Side-chain replacements in a minibinder against Josephin-2

The surface that this binder covers on Josephin-2 has a largely nonpolar centre, formed by a tryptophan on a strand and a methionine on a neighbouring helix. Around it lie arginines, acidic side chains and exposed backbone groups. The binder, 68 residues long, meets this surface mainly through its third and fourth helices. All structures here are predicted, and every change in binding is computed from them, not measured.

Target sequence: MSGSSGRSEATGLYHERQRLELCAVHALNNVLQERLFTQEAADEICKRLAPDARWNPHRSFLGTGNYDVNVIMAALQSVGLVAIWWDKRRPLEQLSLAGVLGFIVNVPSNVSLGFLSLPVRRRHWVAVRQLDGTYYNLDSKLKAPIPIGGETELRLFLQEVLSQGPCELLLVVPHEAEEARSWLSTVK

Starting binder sequence: ESETLREFRELHERSVKDPKYREKQFGPDTSVETAKRSIIRQAREYIKTAPEEEFDAVNKFARDILRQ

Folding the sequences together gives this model.
Amino acid sequence: MSGSSGRSEATGLYHERQRLELCAVHALNNVLQERLFTQEAADEICKRLAPDARWNPHRSFLGTGNYDVNVIMAALQSVGLVAIWWDKRRPLEQLSLAGVLGFIVNVPSNVSLGFLSLPVRRRHWVAVRQLDGTYYNLDSKLKAPIPIGGETELRLFLQEVLSQGPCELLLVVPHEAEEARSWLSTVK
Amino acid sequence: ESETLREFRELHERSVKDPKYREKQFGPDTSVETAKRSIIRQAREYIKTAPEEEFDAVNKFARDILRQ
């Protein structure tokens, strides 16, 4: 039971484990805390984004279902949310957590064979979300969610992720937050 | 609005209105949706080195055209 995809009886937290290299779909469902997107739904988004392509450039070459950021952004927009890129140069103290539903982090994942690093960079999408005052790492590669902690621990976690090289931090916010830029603190 | 953001906006607007311009810029048989994706990718590359004051505006441009 523990470590399978689904909602925990102990915490009520929804977590999908990666079974088919569909980390973008799992990150979407994990940040949204329910199964809203399937591989089929993500593929339909890809078809809309590249209607003339013989190849679908938004899926991986091997058909594993890895999708790029445009698919994630379009999926969130379809449910009234937006993905906001966080500027890595901006101090995380300026991030206002009120009204941010969660986070999707993109980290590079290199493929190595022995000591030979392949030139193809994989991207891995990780969801982070709060439940009852505790933030959780909902990485679909994990057997179960790992608690991060409260706001202080979250900021340290995000700082550590951002310091480890090329990565992207996406804030998941309601569409209504865009004009007010509610994810930004007014501190100097 | 920065000169670069104005150029991105013009590239998108002309690509929607003028198929010959779109094909010249992005290649033969390029759809409006494929051009849009390319423009978004170029904007994302630009913000890696862009001045901080442009970061939010360029990202908003990308979100707006994705909705279109």
């Amino acid at each position: 039971m523990s470590g399978s995809s689904g909602r925990s009886e102990a915490t009520g937290l929804y977590h999908e484990r990666q079974r088919l290299e569909l980390c973008a779909v799992h990150a979407l469902n994990n940040v949204l805390q329910e199964r809203l997107f399937t591989q089929e739904a993500a593929d339909e988004i890809c078809k809309r984004l590249a209607p003339d392509a013989r190849w679908n450039p938004h899926r991986s070459f091997l058909g594993t279902g890895n999708y790029d950021v445009n698919v994630i952004m379009a999926a969130l927009q379809s449910v009234g949310l937006v993905a906001i890129w966080w500027d890595k140069r901006r101090p995380l103290e300026q991030l206002s957590l009120a009204g941010v539903l969660g986070f999707i982090v993109n980290v590079p994942s290199n493929v190595s064979l022995g000591f030979l690093s392949l030139p193809v960079r994989r991207r891995h999408w990780v969801a982070v979300r709060q439940l009852d005052g505790t933030y959780y790492n909902l990485d679909s590669k994990l057997k179960a969610p790992i608690p991060i902690g409260g706001e202080t621990e979250l900021r340290l976690f995000l700082q550590e992720v951002l310091s480890q090289g090329p990565c992207e931090l996406l804030l998941v916010v309601p569409h209504e937050a865009e004009e007010a830029r509610s994810w930004l603190s007014t501190v100097k | 609005e920065s000169e670069t953001l104005r150029e991105f906006r013009e590239l998108h607007e002309r690509s929607v209105k003028d198929p010959k311009y779109r094909e010249k810029q992005f290649g033969p048989d390029t759809s409006v949706e494929t051009a849009k994706r390319s423009i978004i990718r170029q904007a994302r590359e630009y913000i890696k080195t862009a001045p901080e004051e442009e970061f939010d505006a360029v990202n908003k441009f990308a979100r707006d055209i994705l909705r279109q």

Each step makes one or two replacements in the template, meaning the best binder so far.

1. The replacement p.Arg67Ala removes a helix 4 arginine that rests against target Gln77, hydrogen-bonds to target His175 and forms a salt bridge with target Glu178. Binding drops, per the model. The variant cannot be placed reliably, so its contacts are unknown, but a methyl group can supply neither polar interaction, which probably explains the loss. The starting binder remains the template.

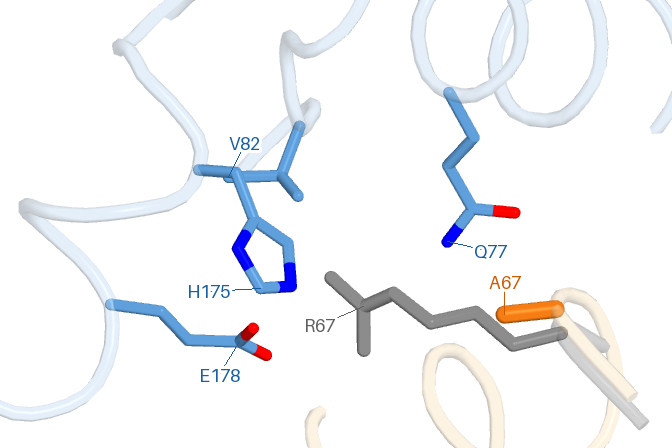
Binder p.Arg67Ala, with the old side chain in gray, the new one in orange, and target Gln77, Val82, His175 and Glu178 in blue. These views use one predicted model apiece and draw its polar contacts as dashes; the description keeps to bonds found in a majority of the models.

2. Binder Arg44, in helix 3, lies against target Val69 and Trp85, pairs with target Glu168 and sits near the like charge of target Arg123. Under p.Arg44Lys, the interface is predicted to become weaker. No dependable bound structure emerges. Lysine keeps the positive charge, so charge alone seems insufficient here, and the way the side chain packs may matter. The template is unchanged.

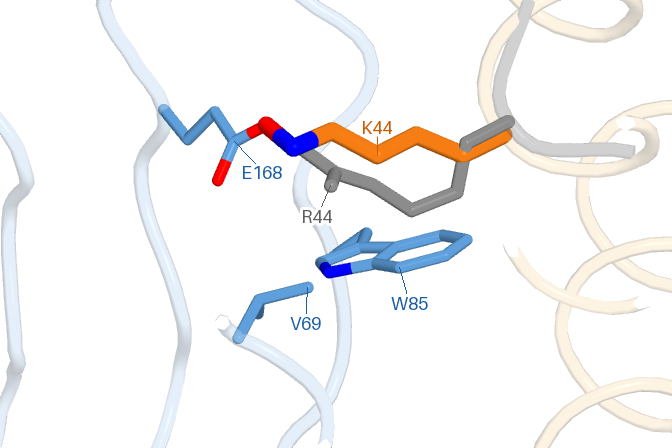
Binder p.Arg44Lys beside target Val69, Trp85 and Glu168.

3. Binder Leu66, in helix 4, nestles against target Met73, Ala74 and Gln77. Predicted binding, given p.Leu66Gly, drops. The binder's position becomes uncertain. Glycine has no side chain to cover this patch and also tends to loosen helices, and either effect could be responsible. Leu66 stays.

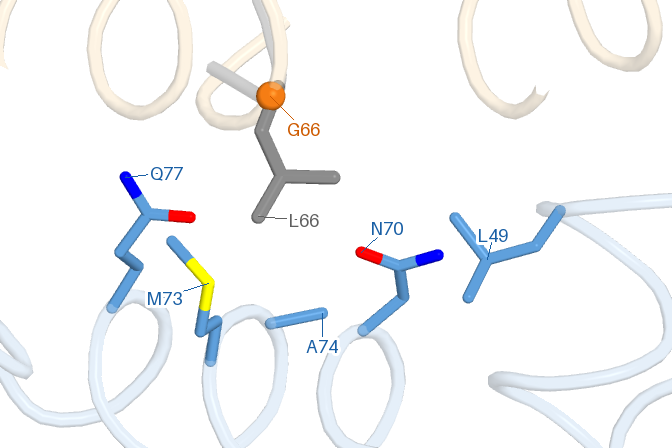
Binder p.Leu66Gly, overlaid on the template's pose, with target Met73, Ala74 and Gln77 among its neighbours.

4. Binder Phe55, in helix 4, lies along target Trp85, Trp86 and Asp87. The takeaway for p.Phe55Leu is that modelled binding deteriorates. There are no trustworthy new contacts to inspect. Leucine is still hydrophobic, so the size or flat face of the ring is probably what suits this stretch. Phe55 is retained.

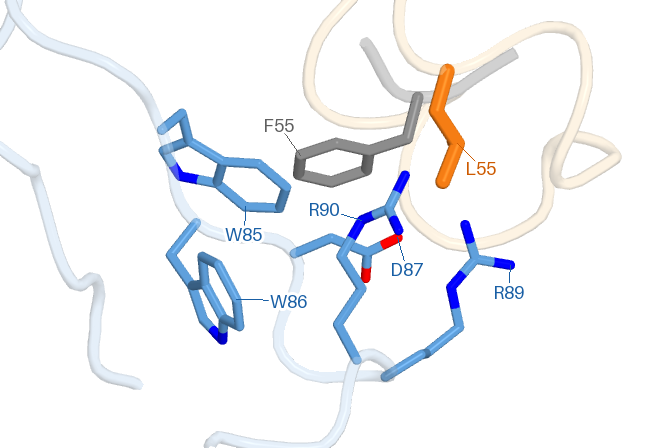
Binder p.Phe55Leu with target Trp85, Trp86, Asp87, Arg89 and Arg90.

5. In helix 3, binder Ile40 only grazes target Asn70, and binder Ile47 just reaches target Arg89. What p.Ile40Tyr and p.Ile47Glu do together is reduce predicted binding. The model settles on no clear arrangement. A bulky ring may crowd the interface, or a new charge may sit badly near its nonpolar centre, but the two effects cannot be separated. Neither replacement is kept.

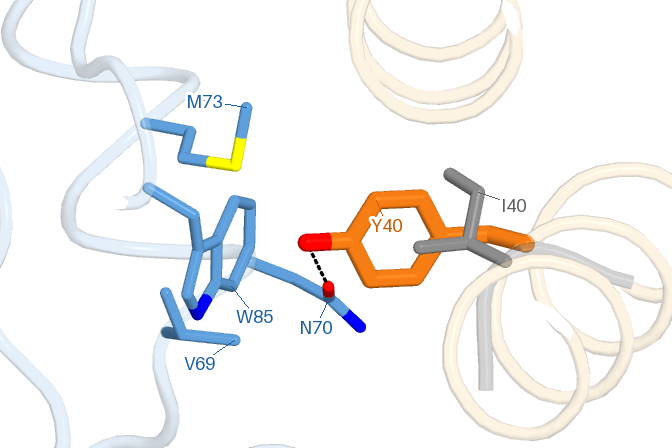
Binder p.Ile40Tyr near target Val69, Asn70, Met73 and Trp85.

6. This step tries p.Ser31Lys, at a loop serine that hydrogen-bonds to target Asp52, with p.Phe55His, at the ring lying along target Trp85 to Asp87. Binding falls, according to the model, and the bound geometry is unresolved. Lysine may fail to reproduce serine's short hydrogen bond, while histidine is smaller and more polar than phenylalanine. Either could be at fault, and both are set aside.

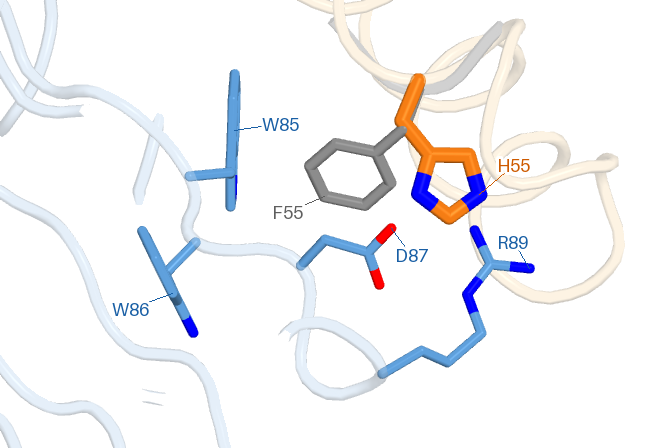
Binder p.Phe55His, overlaid on the template's pose, with target Trp85, Trp86, Asp87 and Arg89.

7. The replacement p.Phe55Arg exchanges that same ring, with its contacts to target Trp85, Trp86 and Asp87, for a long cationic chain. The interface is expected to become weaker. No reliable pose shows where the arginine goes. Any attraction to target Asp87 is plausibly outweighed by lost ring packing and the nearby charge of target Arg89. The template keeps Phe55.

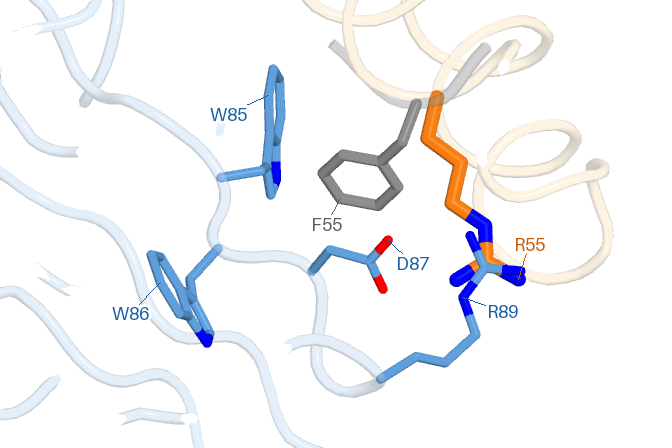
Binder p.Phe55Arg, superposed on the template's pose, beside target Trp85, Trp86, Asp87 and Arg89.

8. Binder Ile40 brushes target Asn70, and binder Phe55 covers target Trp85 to Asp87. Computed binding, given p.Ile40Gln and p.Phe55Tyr, drops, and the new contacts cannot be assigned. Both replacements add polar groups that may be costly to bury. Tyrosine is not tested alone, so its hydroxyl cannot take the blame by itself. The pair is discarded.

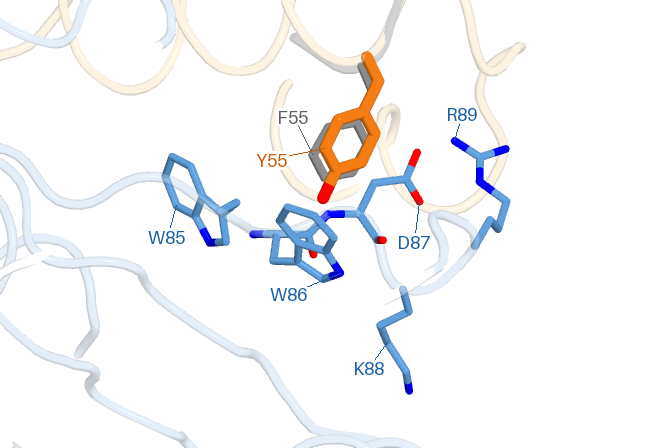
Binder p.Phe55Tyr, laid onto the template's pose, with target Trp85 through Arg89.

9. Binder Arg67 engages target Gln77, His175 and Glu178. For p.Arg67His, the takeaway is that predicted binding deteriorates. The complex is too uncertain to read. Histidine is shorter and mostly neutral, so this result, like that for alanine, suggests that the position needs reach and positive charge to pair with target Glu178. Arg67 stays.

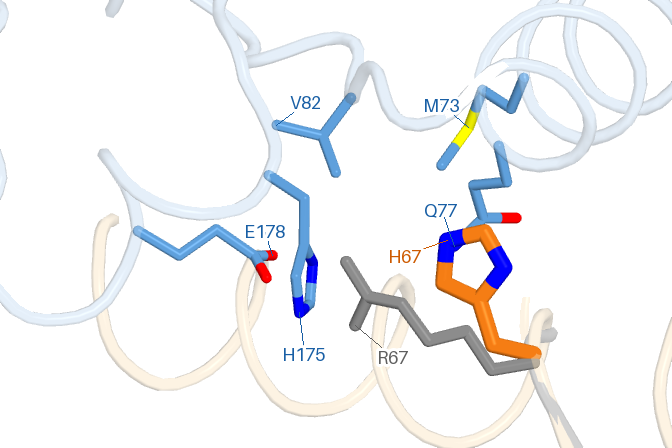
Binder p.Arg67His, overlaid on the template's pose, near target Gln77, His175 and Glu178.

10. Binder Arg44 touches target Val69 and Trp85 and bridges to target Glu168, with target Arg123 close by. What p.Arg44Ile does is boost modelled binding. Ile44 packs against target Met73 and Trp85. Binder Ile47 now also meets that tryptophan, and binder Asn59 hydrogen-bonds to its backbone. Further out, binder Arg37 trades packing against target His58 for target Leu49, and binder Arg63 loses a backbone hydrogen bond with target Gln77. A compact nonpolar side chain apparently suits the centre better than arginine or lysine does, even at the price of a salt bridge. This variant becomes the template.

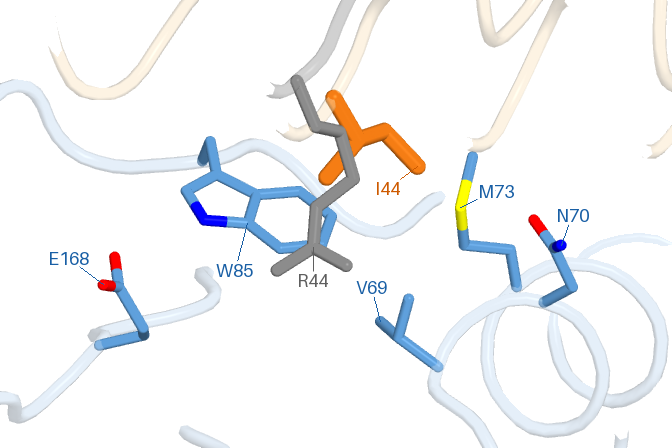
Binder p.Arg44Ile among target Val69, Asn70, Met73, Trp85 and Glu168.

11. This step tries p.Arg37Ser in helix 3, where the arginine leans on target Leu49. Binding rises sharply, per the model. Ser37 still touches that leucine, hydrogen-bonds to its backbone and makes a backbone hydrogen bond with target Asn70. Binder Thr34 also comes to rest on target Asp52. The small polar residue probably lets the helix settle closer, with short hydrogen bonds in place of a long, flexible chain. Ser37 joins Ile44 in the template.

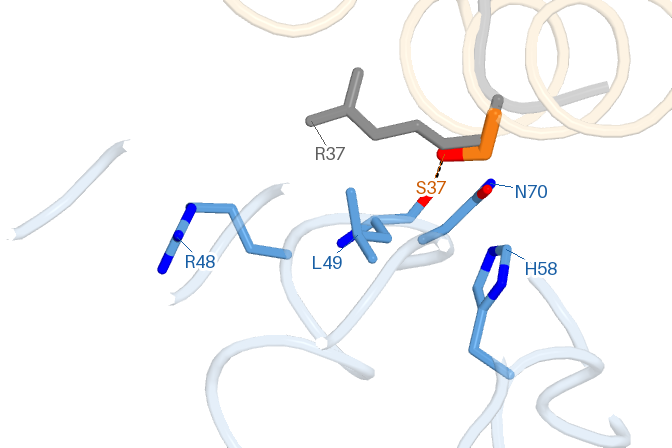
Binder p.Arg37Ser with target Arg48, Leu49, His58 and Asn70.

12. Binder Glu33, in helix 3, rests against target Pro51. Under p.Glu33Arg, the interface is predicted to become neither stronger nor weaker. Arg33 touches the same proline. Both side chains offer a flexible carbon stem with a water-friendly tip, and the sign of the charge seems to matter little. The template keeps Glu33.

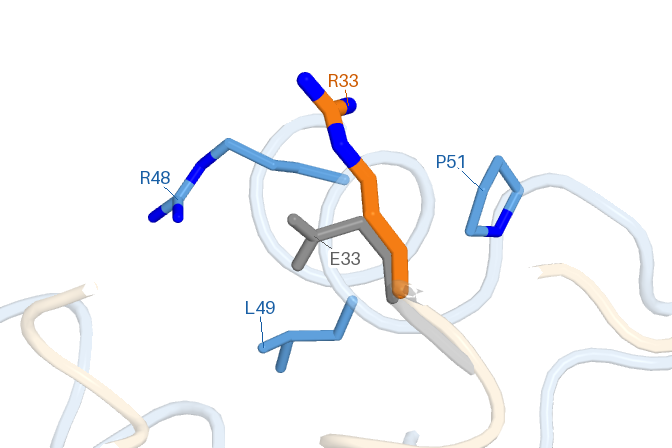
Binder p.Glu33Arg beside target Arg48, Leu49 and Pro51.

13. Binder Ser38, in helix 3, has no consistent contact with the target. Predicted binding, given p.Ser38Lys, stays level. Lys38 finds no lasting partner either, presumably because it faces solvent. Neighbours in a helix point about 100 degrees apart, so positions 37 and 38 can have very different roles. Ser38 remains.

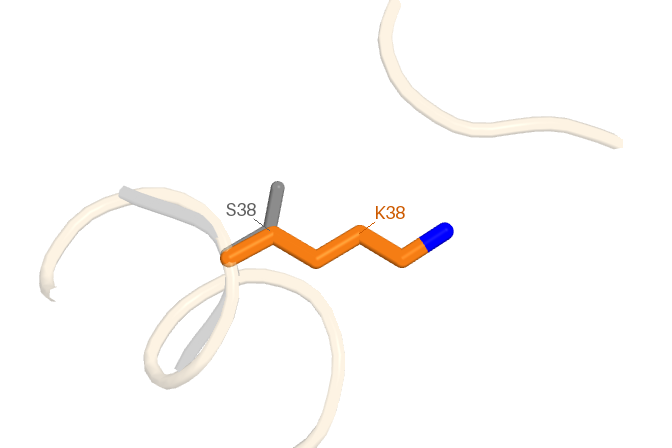
Binder p.Ser38Lys, with no target residue near enough to be drawn.

14. Binder Asp56, in helix 4, forms salt bridges with target Arg90 and Arg181. The takeaway for p.Asp56His is that computed binding deteriorates. His56 merely lies against target Arg181, and the salt bridges are gone. Binder Arg41 gains contact with target Pro57, while binder Glu52 loses its packing against target Arg89. The paired arginines most likely call for a negative charge, which histidine cannot give. Asp56 is retained.

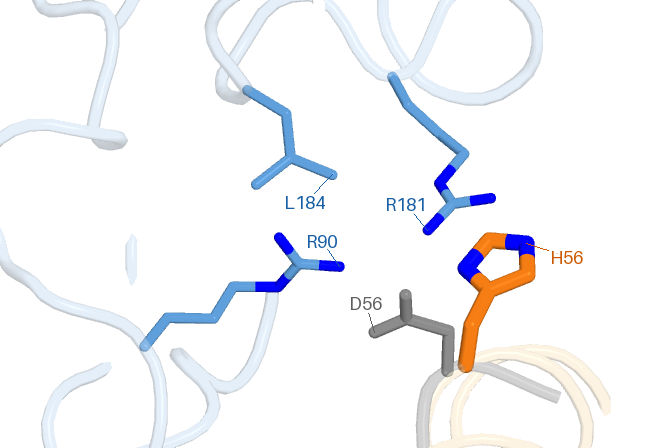
Binder p.Asp56His with target Arg90, Arg181 and Leu184.

15. Binder Glu33 has target Pro51 as its packing partner. What p.Glu33Ile does is reduce predicted binding. Ile33 keeps that contact and adds target Leu49, so the contacts do not explain the result. Since glutamate and arginine fare alike, this site may prefer a flexible, polar, helix-friendly residue to a branched hydrophobic one. Glu33 stays.

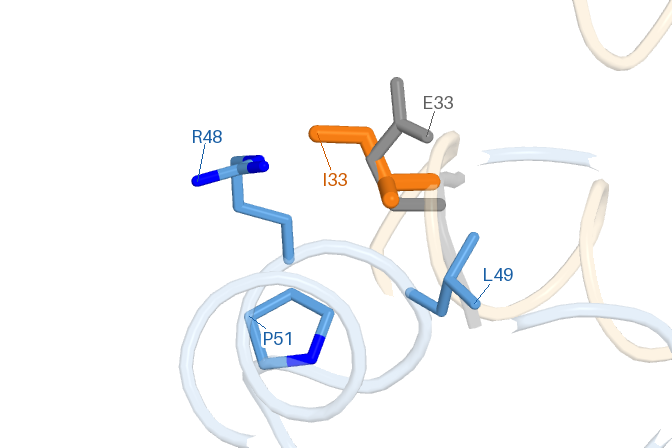
Binder p.Glu33Ile near target Arg48, Leu49 and Pro51.

16. This step tries p.Ile44Leu, where the isoleucine meets target Met73 and Trp85, with p.Glu52Lys in helix 4, where the glutamate lies against target Arg89. Binding holds steady, per the model. Leu44 keeps only the tryptophan contact, and Lys52 scarcely reaches target Asp87 and Arg89. Binder Arg41 picks up target Pro57, and binder Ser37 stops packing against target Leu49. Leucine plausibly preserves the nonpolar character of position 44, although the two replacements could be offsetting each other. Neither is carried forward.

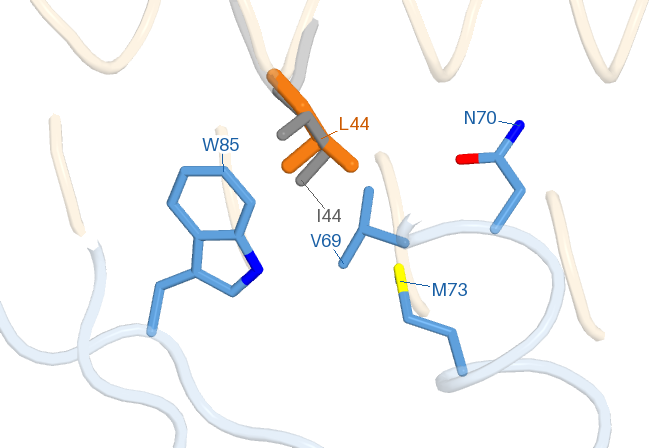
Binder p.Ile44Leu among target Val69, Asn70, Met73 and Trp85.

17. Binder Ile47 in helix 3 and Asn59 in helix 4 both touch target Trp85, and Asn59 hydrogen-bonds to its backbone. Under p.Ile47Leu and p.Asn59Asp, the interface is expected to become stronger. The new residues make the same contacts as the old. Elsewhere, binder Arg63 gains packing against target Val82, while binder Lys48 loses its packing and salt bridge with target Glu168. These shifts offer no clear explanation. Leucine may fit the ring better, or aspartate may accept the backbone hydrogen bond more strongly, but neither can be credited alone. Both enter the template.

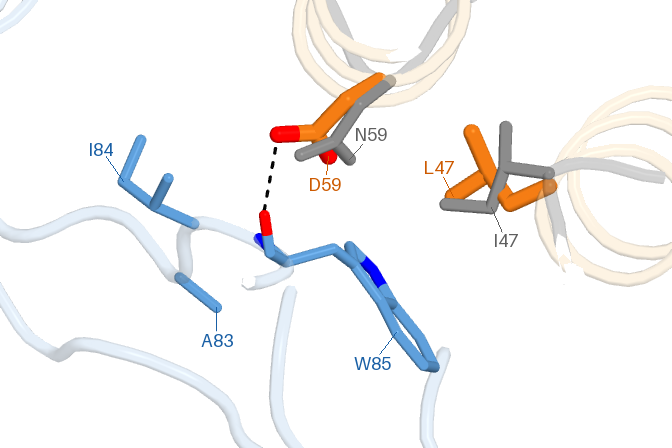
Binder p.Ile47Leu and p.Asn59Asp with target Ala83, Ile84 and Trp85.

18. Binder Ser31 hydrogen-bonds to target Asp52. Binder Arg63, in helix 4, lies across target Val82 and Ile84, makes a backbone hydrogen bond with target Gln77 and pairs with target Glu178. Modelled binding, given p.Ser31Ile and p.Arg63Leu, drops steeply, and no credible placement is found. Removing polar anchors from two separate parts of the interface is the likely cause, though their shares are unknown. The template stands.

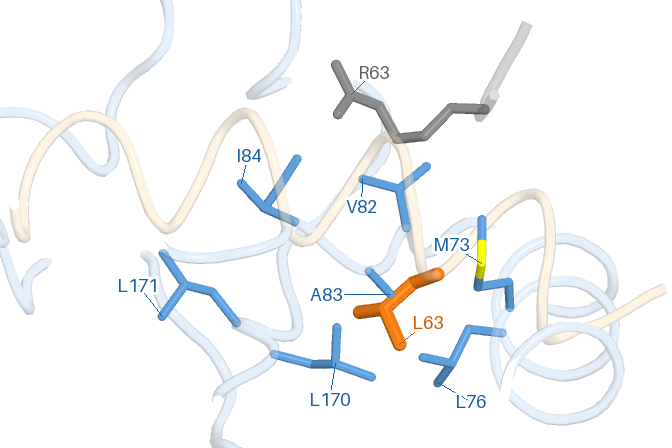
Binder p.Arg63Leu, overlaid on the template's pose, with target Met73, Leu76, Val82 and Ile84 among the residues shown.

The best design overall is the one from step 17, carrying p.Arg37Ser, p.Arg44Ile, p.Ile47Leu and p.Asn59Asp. It is predicted to bind far better than the starting binder, and its interface is modelled with confidence.

Final binder sequence: ESETLREFRELHERSVKDPKYREKQFGPDTSVETAKSSIIRQAIEYLKTAPEEEFDAVDKFARDILRQ

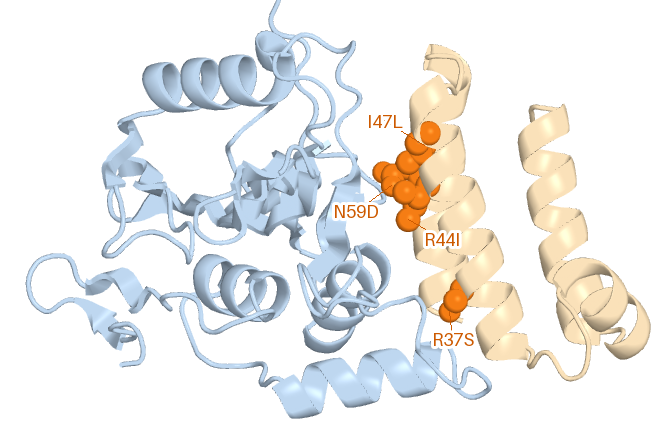
The whole final complex, with the target in pale blue, the binder in pale orange and the side chains that differ from the start as orange spheres.

At the centre, the predictions favor nonpolar cover for target Met73 and Trp85. On the binder, that means an aliphatic residue such as isoleucine at 44, phenylalanine at 55 and leucine at 66. Leu47 and Asp59 are favored as a pair, both touching the tryptophan and the aspartate also bonding to its backbone.

Around the centre, they favor matched polar groups. A small hydrogen-bonding residue at binder position 37 suits target Leu49 and Asn70, an acid at 56 suits target Arg90 and Arg181, and arginine at 67 suits target Glu178. Binder Ser31 and Arg63 also appear worth keeping, although the evidence comes only from paired replacements. Position 38 tolerates lysine, and position 33 accepts either charge.

The predictions disfavor long cationic side chains at binder positions 37 and 44, smaller or charged substitutes for Phe55, glycine at 66, isoleucine at 33, and the loss of the salt bridges at 56 and 67.